The target is an AraC effector-binding domain-containing protein.

Target sequence: MSNKQYEIVTKNGYRAVGMKWDGPWSDSQQLKNVIQTMSERVEELNHAVNPTMQLGLSYHYRPDGFTHYSMYEVTEEQSIPKDMIELHIPELTYFVTRHEKGENIGESYNKISRWLVESEYQAYTEPNVTYYEDTLPIKHERYPHDRDENDPHFEIWIPIVNKL

Starting minibinder sequence: MDLYYFLTLLIGQDSNEEVIERFEELFERNPKFAEIIFESALALLESMYDDGEITEEQYEEMKENAEEAYERFERRRRRRR

The two are predicted to dock like this:
Amino acid sequence: MSNKQYEIVTKNGYRAVGMKWDGPWSDSQQLKNVIQTMSERVEELNHAVNPTMQLGLSYHYRPDGFTHYSMYEVTEEQSIPKDMIELHIPELTYFVTRHEKGENIGESYNKISRWLVESEYQAYTEPNVTYYEDTLPIKHERYPHDRDENDPHFEIWIPIVNKL
Amino acid sequence: MDLYYFLTLLIGQDSNEEVIERFEELFERNPKFAEIIFESALALLESMYDDGEITEEQYEEMKENAEEAYERFERRRRRRR
């Protein structure tokens, strides 16, 4: 029996609505506050596809910081509430696994990186975007509503493509 | 580069020399941005300590290891100039 469960999943393009954060690595508490604020505002999204599963979509890693979108998937009927924005995520194929309670988060991601190196896949990157040395330049996380910030569990969805 | 996940991985390491070597590798792979990465790592470690994610001992050890690694990187870089 494998202690590591993963899936390769192709998900159709989808719309997400929520809040953007962009900041330095040292502002992790500010990011946690944005994530909490968005979870409290989910009731404003009358057309959320799954209001119990919050998206954490991380992009644009650079030496001094990164961008994080705290969002929910919505249907096309969803209006954009005050101080929120929308994203359209394209159809992508993902390596999907879980971070379990008590596990080291850095190691969870390191295992994904090692898996990719030996696989037929590589990490997907956005066109015309410069990525600083990072094997996983885009990270999508899915937070269940019962996640404990002090000992979290969550899904990790890494966009992938076949190696050229 | 996910600096937070990089630091969380290293905090679990028992060997200071291995931690120093991992920081050196990070700086060598990103020489143009090594100073910004170094400063960001120190600021993030302090934030993790202030928030209670790491102990004072972990903070001080990681800080000293990052500083030693950056000094090694700068010495090596001057020789290749």

All structures and binding effects described here are computed predictions, not measurements.

## Position 3

What does mutating the binder's leucine 3 to phenylalanine do? Leu3, in helix 1, rests against the target's Trp25. The mutation is predicted to be harmful. Phe3 still meets Trp25, but binder Met1 loses a backbone hydrogen bond to target Tyr132, so the larger ring may displace the start of the chain.

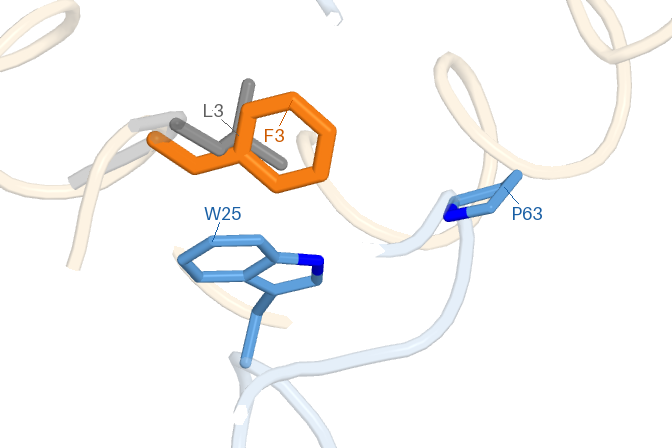
Leucine 3 to phenylalanine near target Trp25 and Pro63, with the old side chain gray, the new one orange and target residues blue. Only one of the repeated predictions is pictured each time, with dashes for its possible hydrogen bonds; the discussion ignores those that don't recur across predictions.

## Positions 9 and 47

What about leucine 9 to glycine with serine 47 to alanine? Leu9, in helix 1, covers target Gly106, Glu107 and Asn110, while Ser47, in helix 3, hydrogen-bonds to the backbone of target Ser26. Predicted affinity falls. Gly9 only grazes the target, and Ala47 keeps the contact without the bond. Losing leucine's nonpolar surface is a plausible cause, though the effects are not separated.

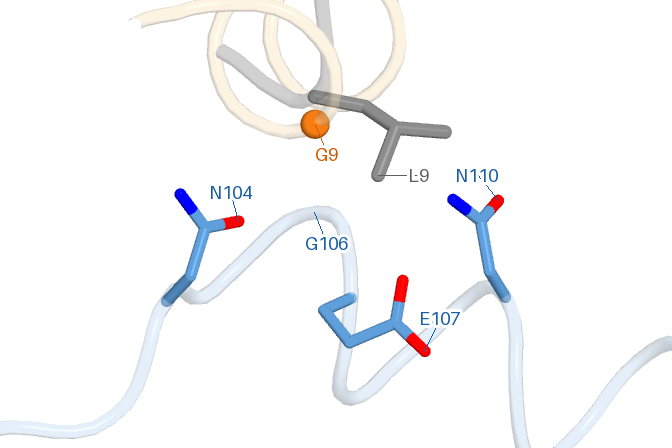
Leucine 9 to glycine, with target Asn104, Gly106, Glu107 and Asn110.

## Positions 33 and 36

How does the binder take phenylalanine 33 to histidine and isoleucine 36 to threonine? Phe33, in a loop, touches target Pro63 and Tyr132; Ile36, in helix 3, touches target Pro63 and Asp64. The modelled interface improves, and this variant becomes the parent for further mutations. Both new residues keep the same partners. More polar side chains may suit this partly polar loop surface, but neither can be credited alone.

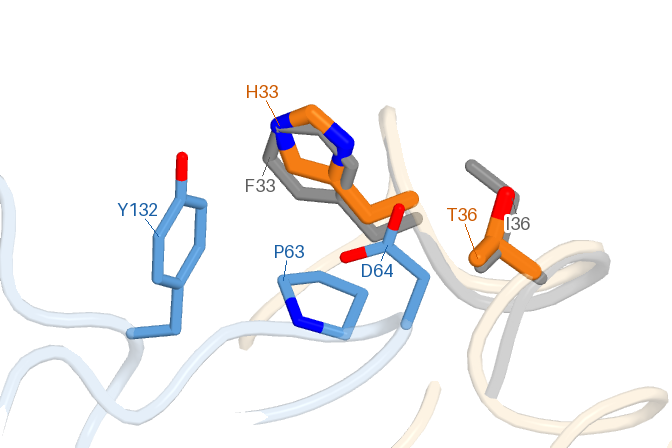
Phenylalanine 33 to histidine and isoleucine 36 to threonine, beside target Pro63, Asp64 and Tyr132.

## Positions 3 and 8

What follows from leucine 3 to tyrosine plus threonine 8 to tyrosine? Leu3 lies on target Trp25, and Thr8, also in helix 1, hydrogen-bonds with target Asn104 and Gly106. The pair is predicted to diminish binding greatly. Tyr3 finds no stable partner, Tyr8 merely brushes Asn104, and the binder shifts its pose. The bulky rings probably cannot fit where the smaller residues sat.

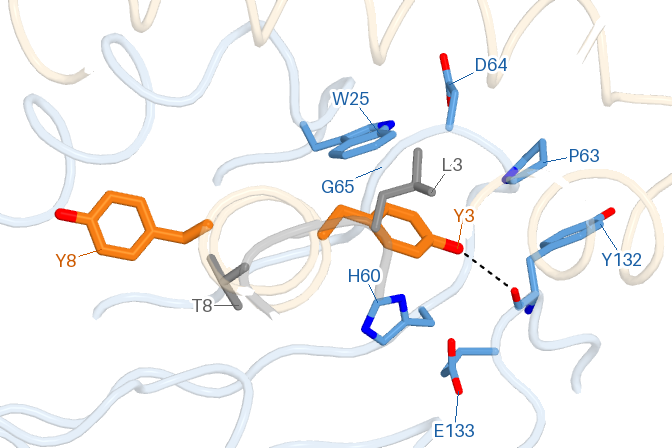
Leucine 3 to tyrosine and threonine 8 to tyrosine, with target residues including Trp25, His60, Pro63 and Tyr132.

## Position 5

Does tyrosine 5 to asparagine matter? In the parent, Tyr5 of helix 1 leans on target Gly106 and Tyr109. The mutation is predicted to boost binding and is carried forward. Asn5 touches the same residues, so the contacts do not explain the gain; a compact polar side chain may simply fit more easily.

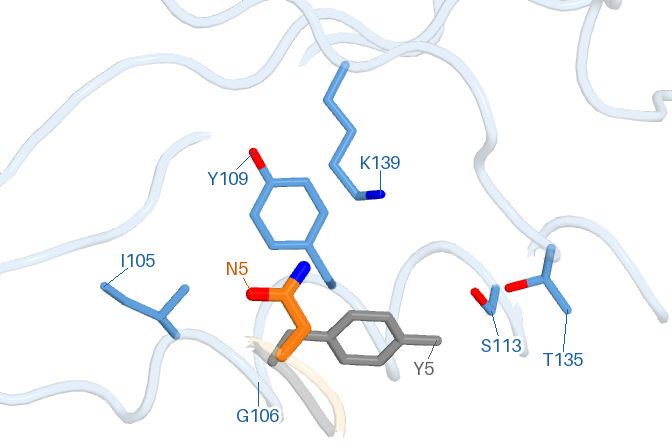
Tyrosine 5 to asparagine, near target Ile105, Gly106, Tyr109 and Lys139.

## Positions 2, 4 and 30

What comes of combining aspartate 2 to glycine, tyrosine 4 to tryptophan and asparagine 30 to glutamine? Asp2, just before helix 1, contacts target Trp25 and Tyr61 and forms a salt bridge with Lys139. Tyr4, in that helix, touches target Trp25 and Ile105, while the loop residue Asn30 skims target Tyr132 and Glu133.

The modelled interface deteriorates sharply. Gly2 gives up the salt bridge, Trp4 leaves Ile105, and binder Met1 loses its hold on target Pro63 and Tyr132. These losses seem to outweigh the gains, which include a hydrogen bond from Gln30 to the Tyr132 backbone.

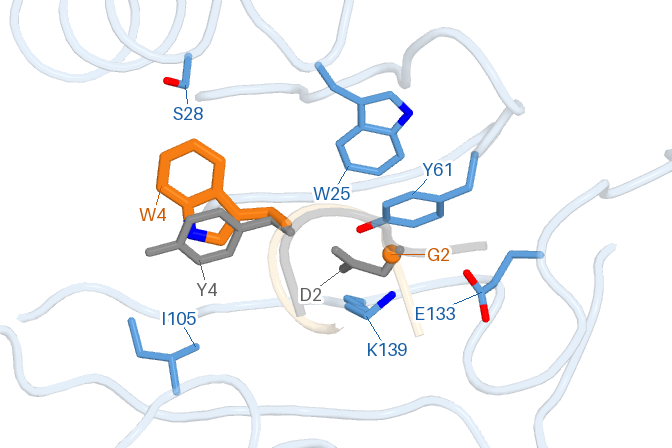
Aspartate 2 to glycine and tyrosine 4 to tryptophan, among target Trp25, Tyr61, Ile105 and Lys139.

## Positions 3 and 4

How do leucine 3 to tryptophan and tyrosine 4 to methionine fare? Both original residues meet target Trp25, and Tyr4 also reaches Ile105. Predicted affinity falls steeply. Trp3 adds packing and a hydrogen bond with target Pro63, but binder Met1 loses that proline, Met4 hardly reaches the target, and binder Thr8 loses its bond to target Gly106. The new ring may gain its contacts at its neighbors' expense.

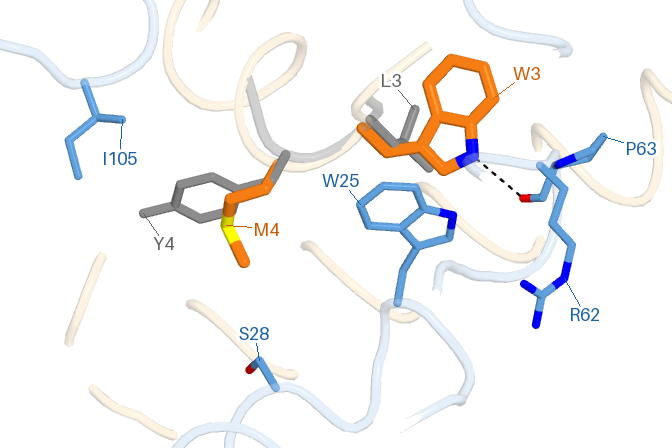
Leucine 3 to tryptophan and tyrosine 4 to methionine, with target Trp25, Ser28, Pro63 and Ile105.

## Position 40

What happens with serine 40 to isoleucine? Ser40, in helix 3, hydrogen-bonds to the backbone of target Pro63. This mutation is predicted to be very harmful. The binder can no longer be placed with confidence, so new contacts are unknown. Isoleucine lacks the hydroxyl and probably needs more room than the site offers.

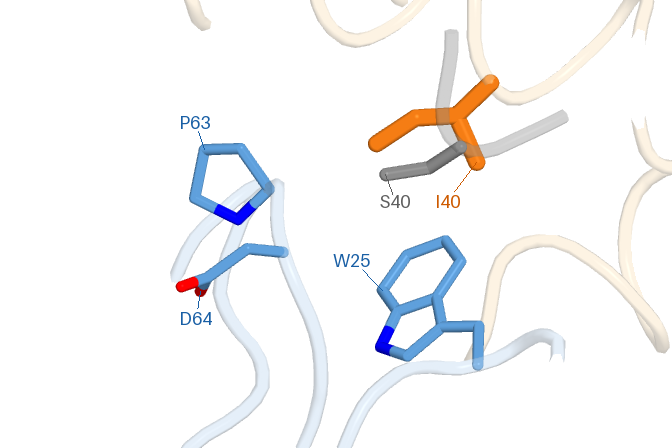
Serine 40 to isoleucine, beside target Trp25, Pro63 and Asp64.

## Positions 2 and 5

What is the effect of aspartate 2 to methionine with asparagine 5 to leucine? Asp2 pairs with target Lys139 beside Trp25 and Tyr61, and Asn5 touches target Gly106 and Tyr109. A large drop in affinity is predicted. Leu5 extends its reach to target Ile105 and Lys139, but Met2 cannot form the salt bridge, and binder Met1 loses target Pro63 and its bond to Tyr132. Nonpolar packing appears a poor substitute for charge pairing here.

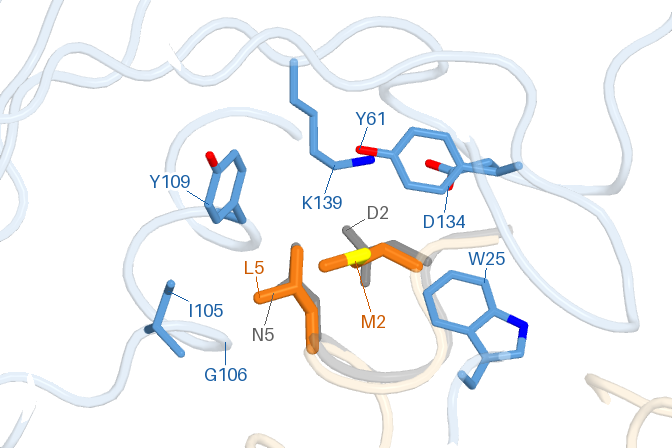
Aspartate 2 to methionine and asparagine 5 to leucine, near target Tyr61, Ile105, Tyr109 and Lys139.

## Positions 30 and 40

And asparagine 30 to isoleucine together with serine 40 to leucine? Asn30 sits at the fringe of target Tyr132 and Glu133, while Ser40 bonds to target Pro63. The modelled interface deteriorates severely, and no reliable pose emerges. Since isoleucine at position 40 did the same alone, Leu40 is the likelier cause.

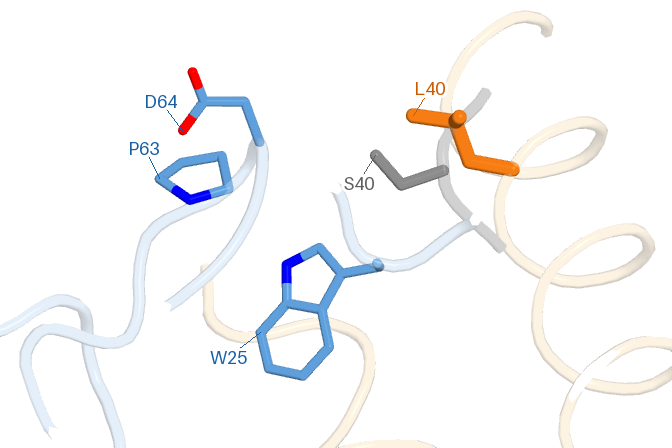
Serine 40 to leucine, with target Trp25, Pro63 and Asp64.

## Position 9

How does leucine 9 to phenylalanine compare with the parent? Leu9 lies across target Gly106, Glu107 and Asn110. The mutation is predicted to be harmless but no real help, and it is not kept. Phe9 covers the same residues, and binder Met1 picks up target Arg62. This patch of target helix seems to accept either large nonpolar side chain.

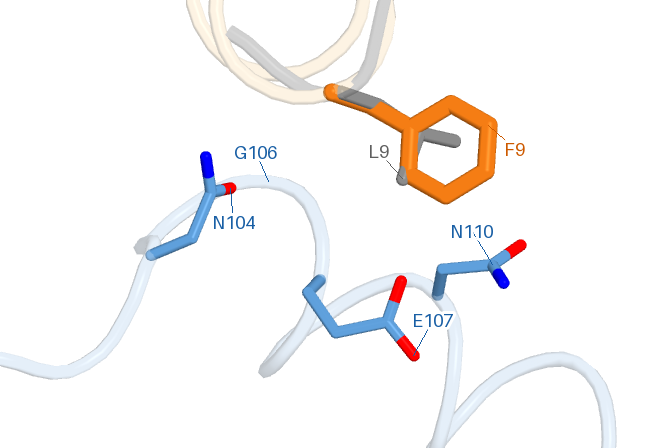
Leucine 9 to phenylalanine, against target Asn104, Gly106, Glu107 and Asn110.

## Position 2

What does aspartate 2 to glutamate change? Asp2 nestles by target Trp25 and Tyr61 and forms a salt bridge to Lys139. Predicted affinity falls. Glu2 touches the same residues but loses the bridge, and binder Met1 slips off target Pro63. The charge is unchanged, so the extra length probably misplaces the carboxylate.

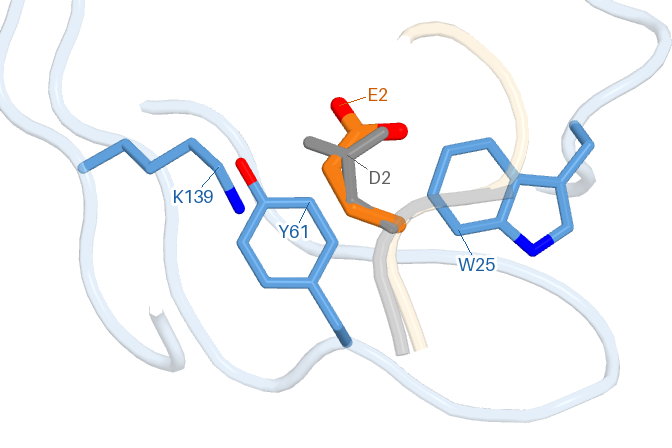
Aspartate 2 to glutamate, with target Trp25, Tyr61 and Lys139.

## Position 5 again

Where does asparagine 5 to arginine lead? Asn5 sits against target Gly106 and Tyr109. The mutation is predicted to diminish binding. Arg5 adds a hydrogen bond to target Ser113 and a salt bridge to Asp134, but brings positive charge close to Lys139, the partner of binder Asp2. Repulsion and bulk may outweigh the new bonds.

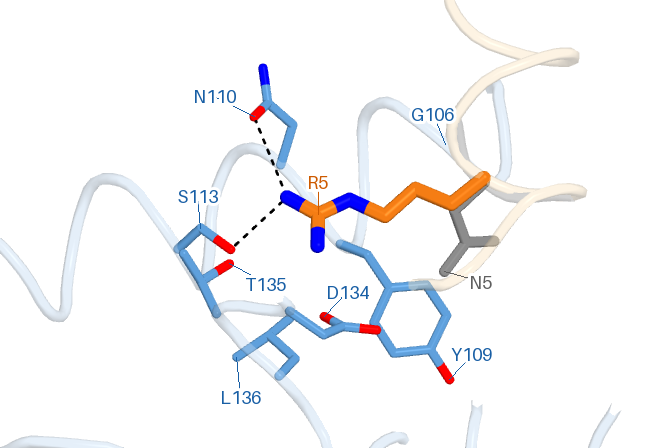
Asparagine 5 to arginine, near target Gly106, Tyr109, Ser113 and Asp134.

## Positions 9, 43 and 47

What do leucine 9 to phenylalanine, alanine 43 to glycine and serine 47 to alanine do together? Leu9 covers target Gly106, Glu107 and Asn110. In helix 3, Ala43 grazes target Ser26 and Ser47 hydrogen-bonds to it. Predicted affinity rises, making this variant the new parent.

Phe9 keeps leucine's partners, while Gly43 and Ala47 touch the target only lightly. Binder Ser40 now reaches target Trp25, and binder Asp51 forms a salt bridge with target Lys32. Phe9 alone made little difference, so the smaller residues may help by letting helix 3 settle closer, perhaps in concert with Phe9.

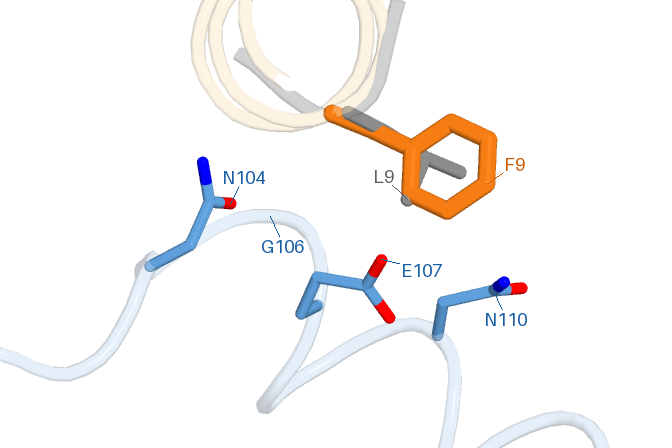
Leucine 9 to phenylalanine, with target Asn104, Gly106, Glu107 and Asn110.

## Positions 9, 33 and 43

What results from phenylalanine 9 to serine, histidine 33 to tyrosine and glycine 43 to alanine? Phe9 spans target Gly106, Glu107 and Asn110, His33 meets target Pro63 and Tyr132, and Gly43 skims target Ser26. The set is predicted to be harmful. Tyr33 and Ala43 keep those partners, but Ser9 retains only Gly106, and binder Ser40 loses target Trp25. Less coverage at position 9 and an added methyl at 43 could both contribute.

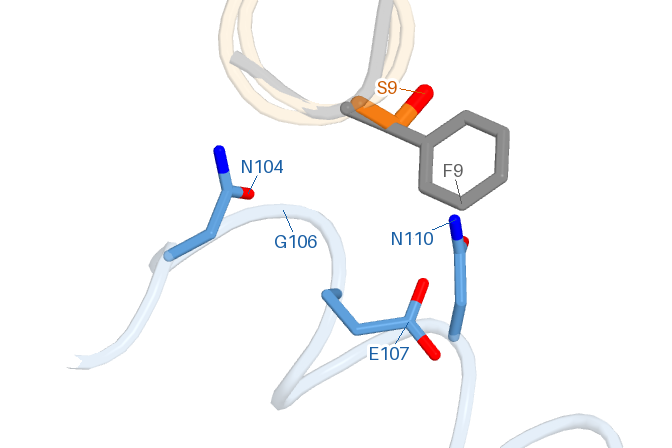
Phenylalanine 9 to serine, beside target Asn104, Gly106, Glu107 and Asn110.

## Positions 44 and 53

How does the binder respond to leucine 44 to valine and glutamate 53 to tyrosine? Leu44, in helix 3, presses on target Trp25, and the loop residue Glu53 just reaches target Lys32. The modelled interface deteriorates. Val44 still touches Trp25, Tyr53 makes no lasting contact, and binder Tyr4 loses target Ile105. Valine may cover the ring less well, and removing a negative charge near Lys32 may also count.

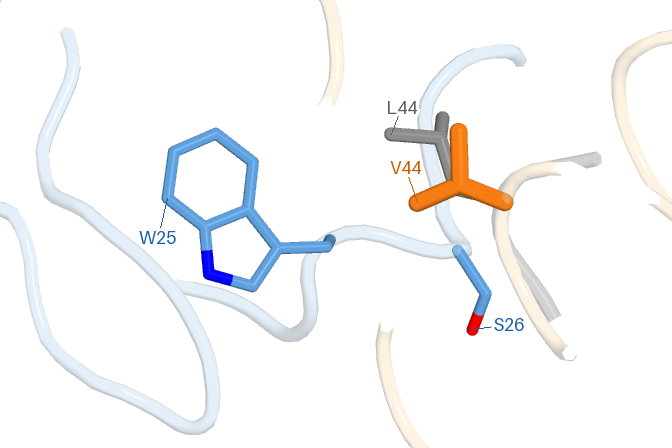
Leucine 44 to valine, with target Trp25 and Ser26.

## The resulting design

The best design overall carries Asn5, Phe9, His33, Thr36, Gly43 and Ala47. Its interface is modelled with confidence, and its predicted binding is far better than that of the starting design.

Final sequence: MDLYNFLTFLIGQDSNEEVIERFEELFERNPKHAETIFESALGLLEAMYDDGEITEEQYEEMKENAEEAYERFERRRRRRR

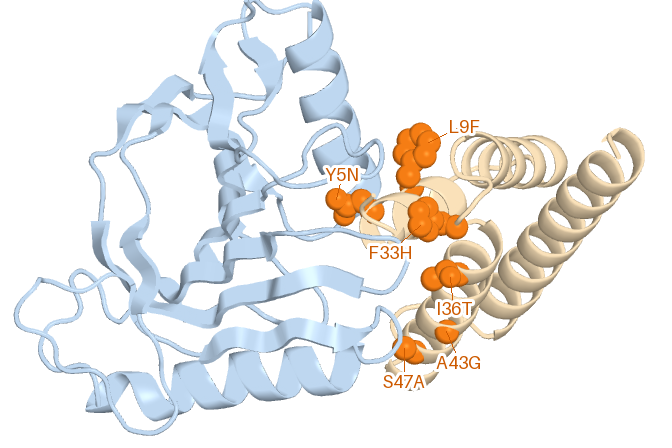
The final complex, with the target pale blue, the binder pale orange and side chains that differ from the start as orange spheres.

## What the target wants

At the start of the binder, the predictions favor Met1 against target Pro63 and Tyr132, and the short, acidic Asp2 paired with target Lys139. In helix 1, they favor Tyr4 on target Ile105, the compact Asn5 beside Tyr109, hydrogen bonding from Thr8 to Asn104 and Gly106, and leucine or phenylalanine at position 9.

Binder Leu3 and Leu44 supply nonpolar packing on target Trp25, while His33, Thr36 and Ile37 surround target Pro63. The small Ser40 bonds to that proline's backbone and appears especially sensitive. Small residues at 43 and 47 are favored in combination with Phe9, and binder Asp51 pairs with target Lys32.

The predictions argue against aromatic rings at position 3, bulky nonpolar residues at 40, replacing Asp2 and putting arginine at 5. Very small residues at position 9 also look unfavorable, though they were tried only alongside other mutations.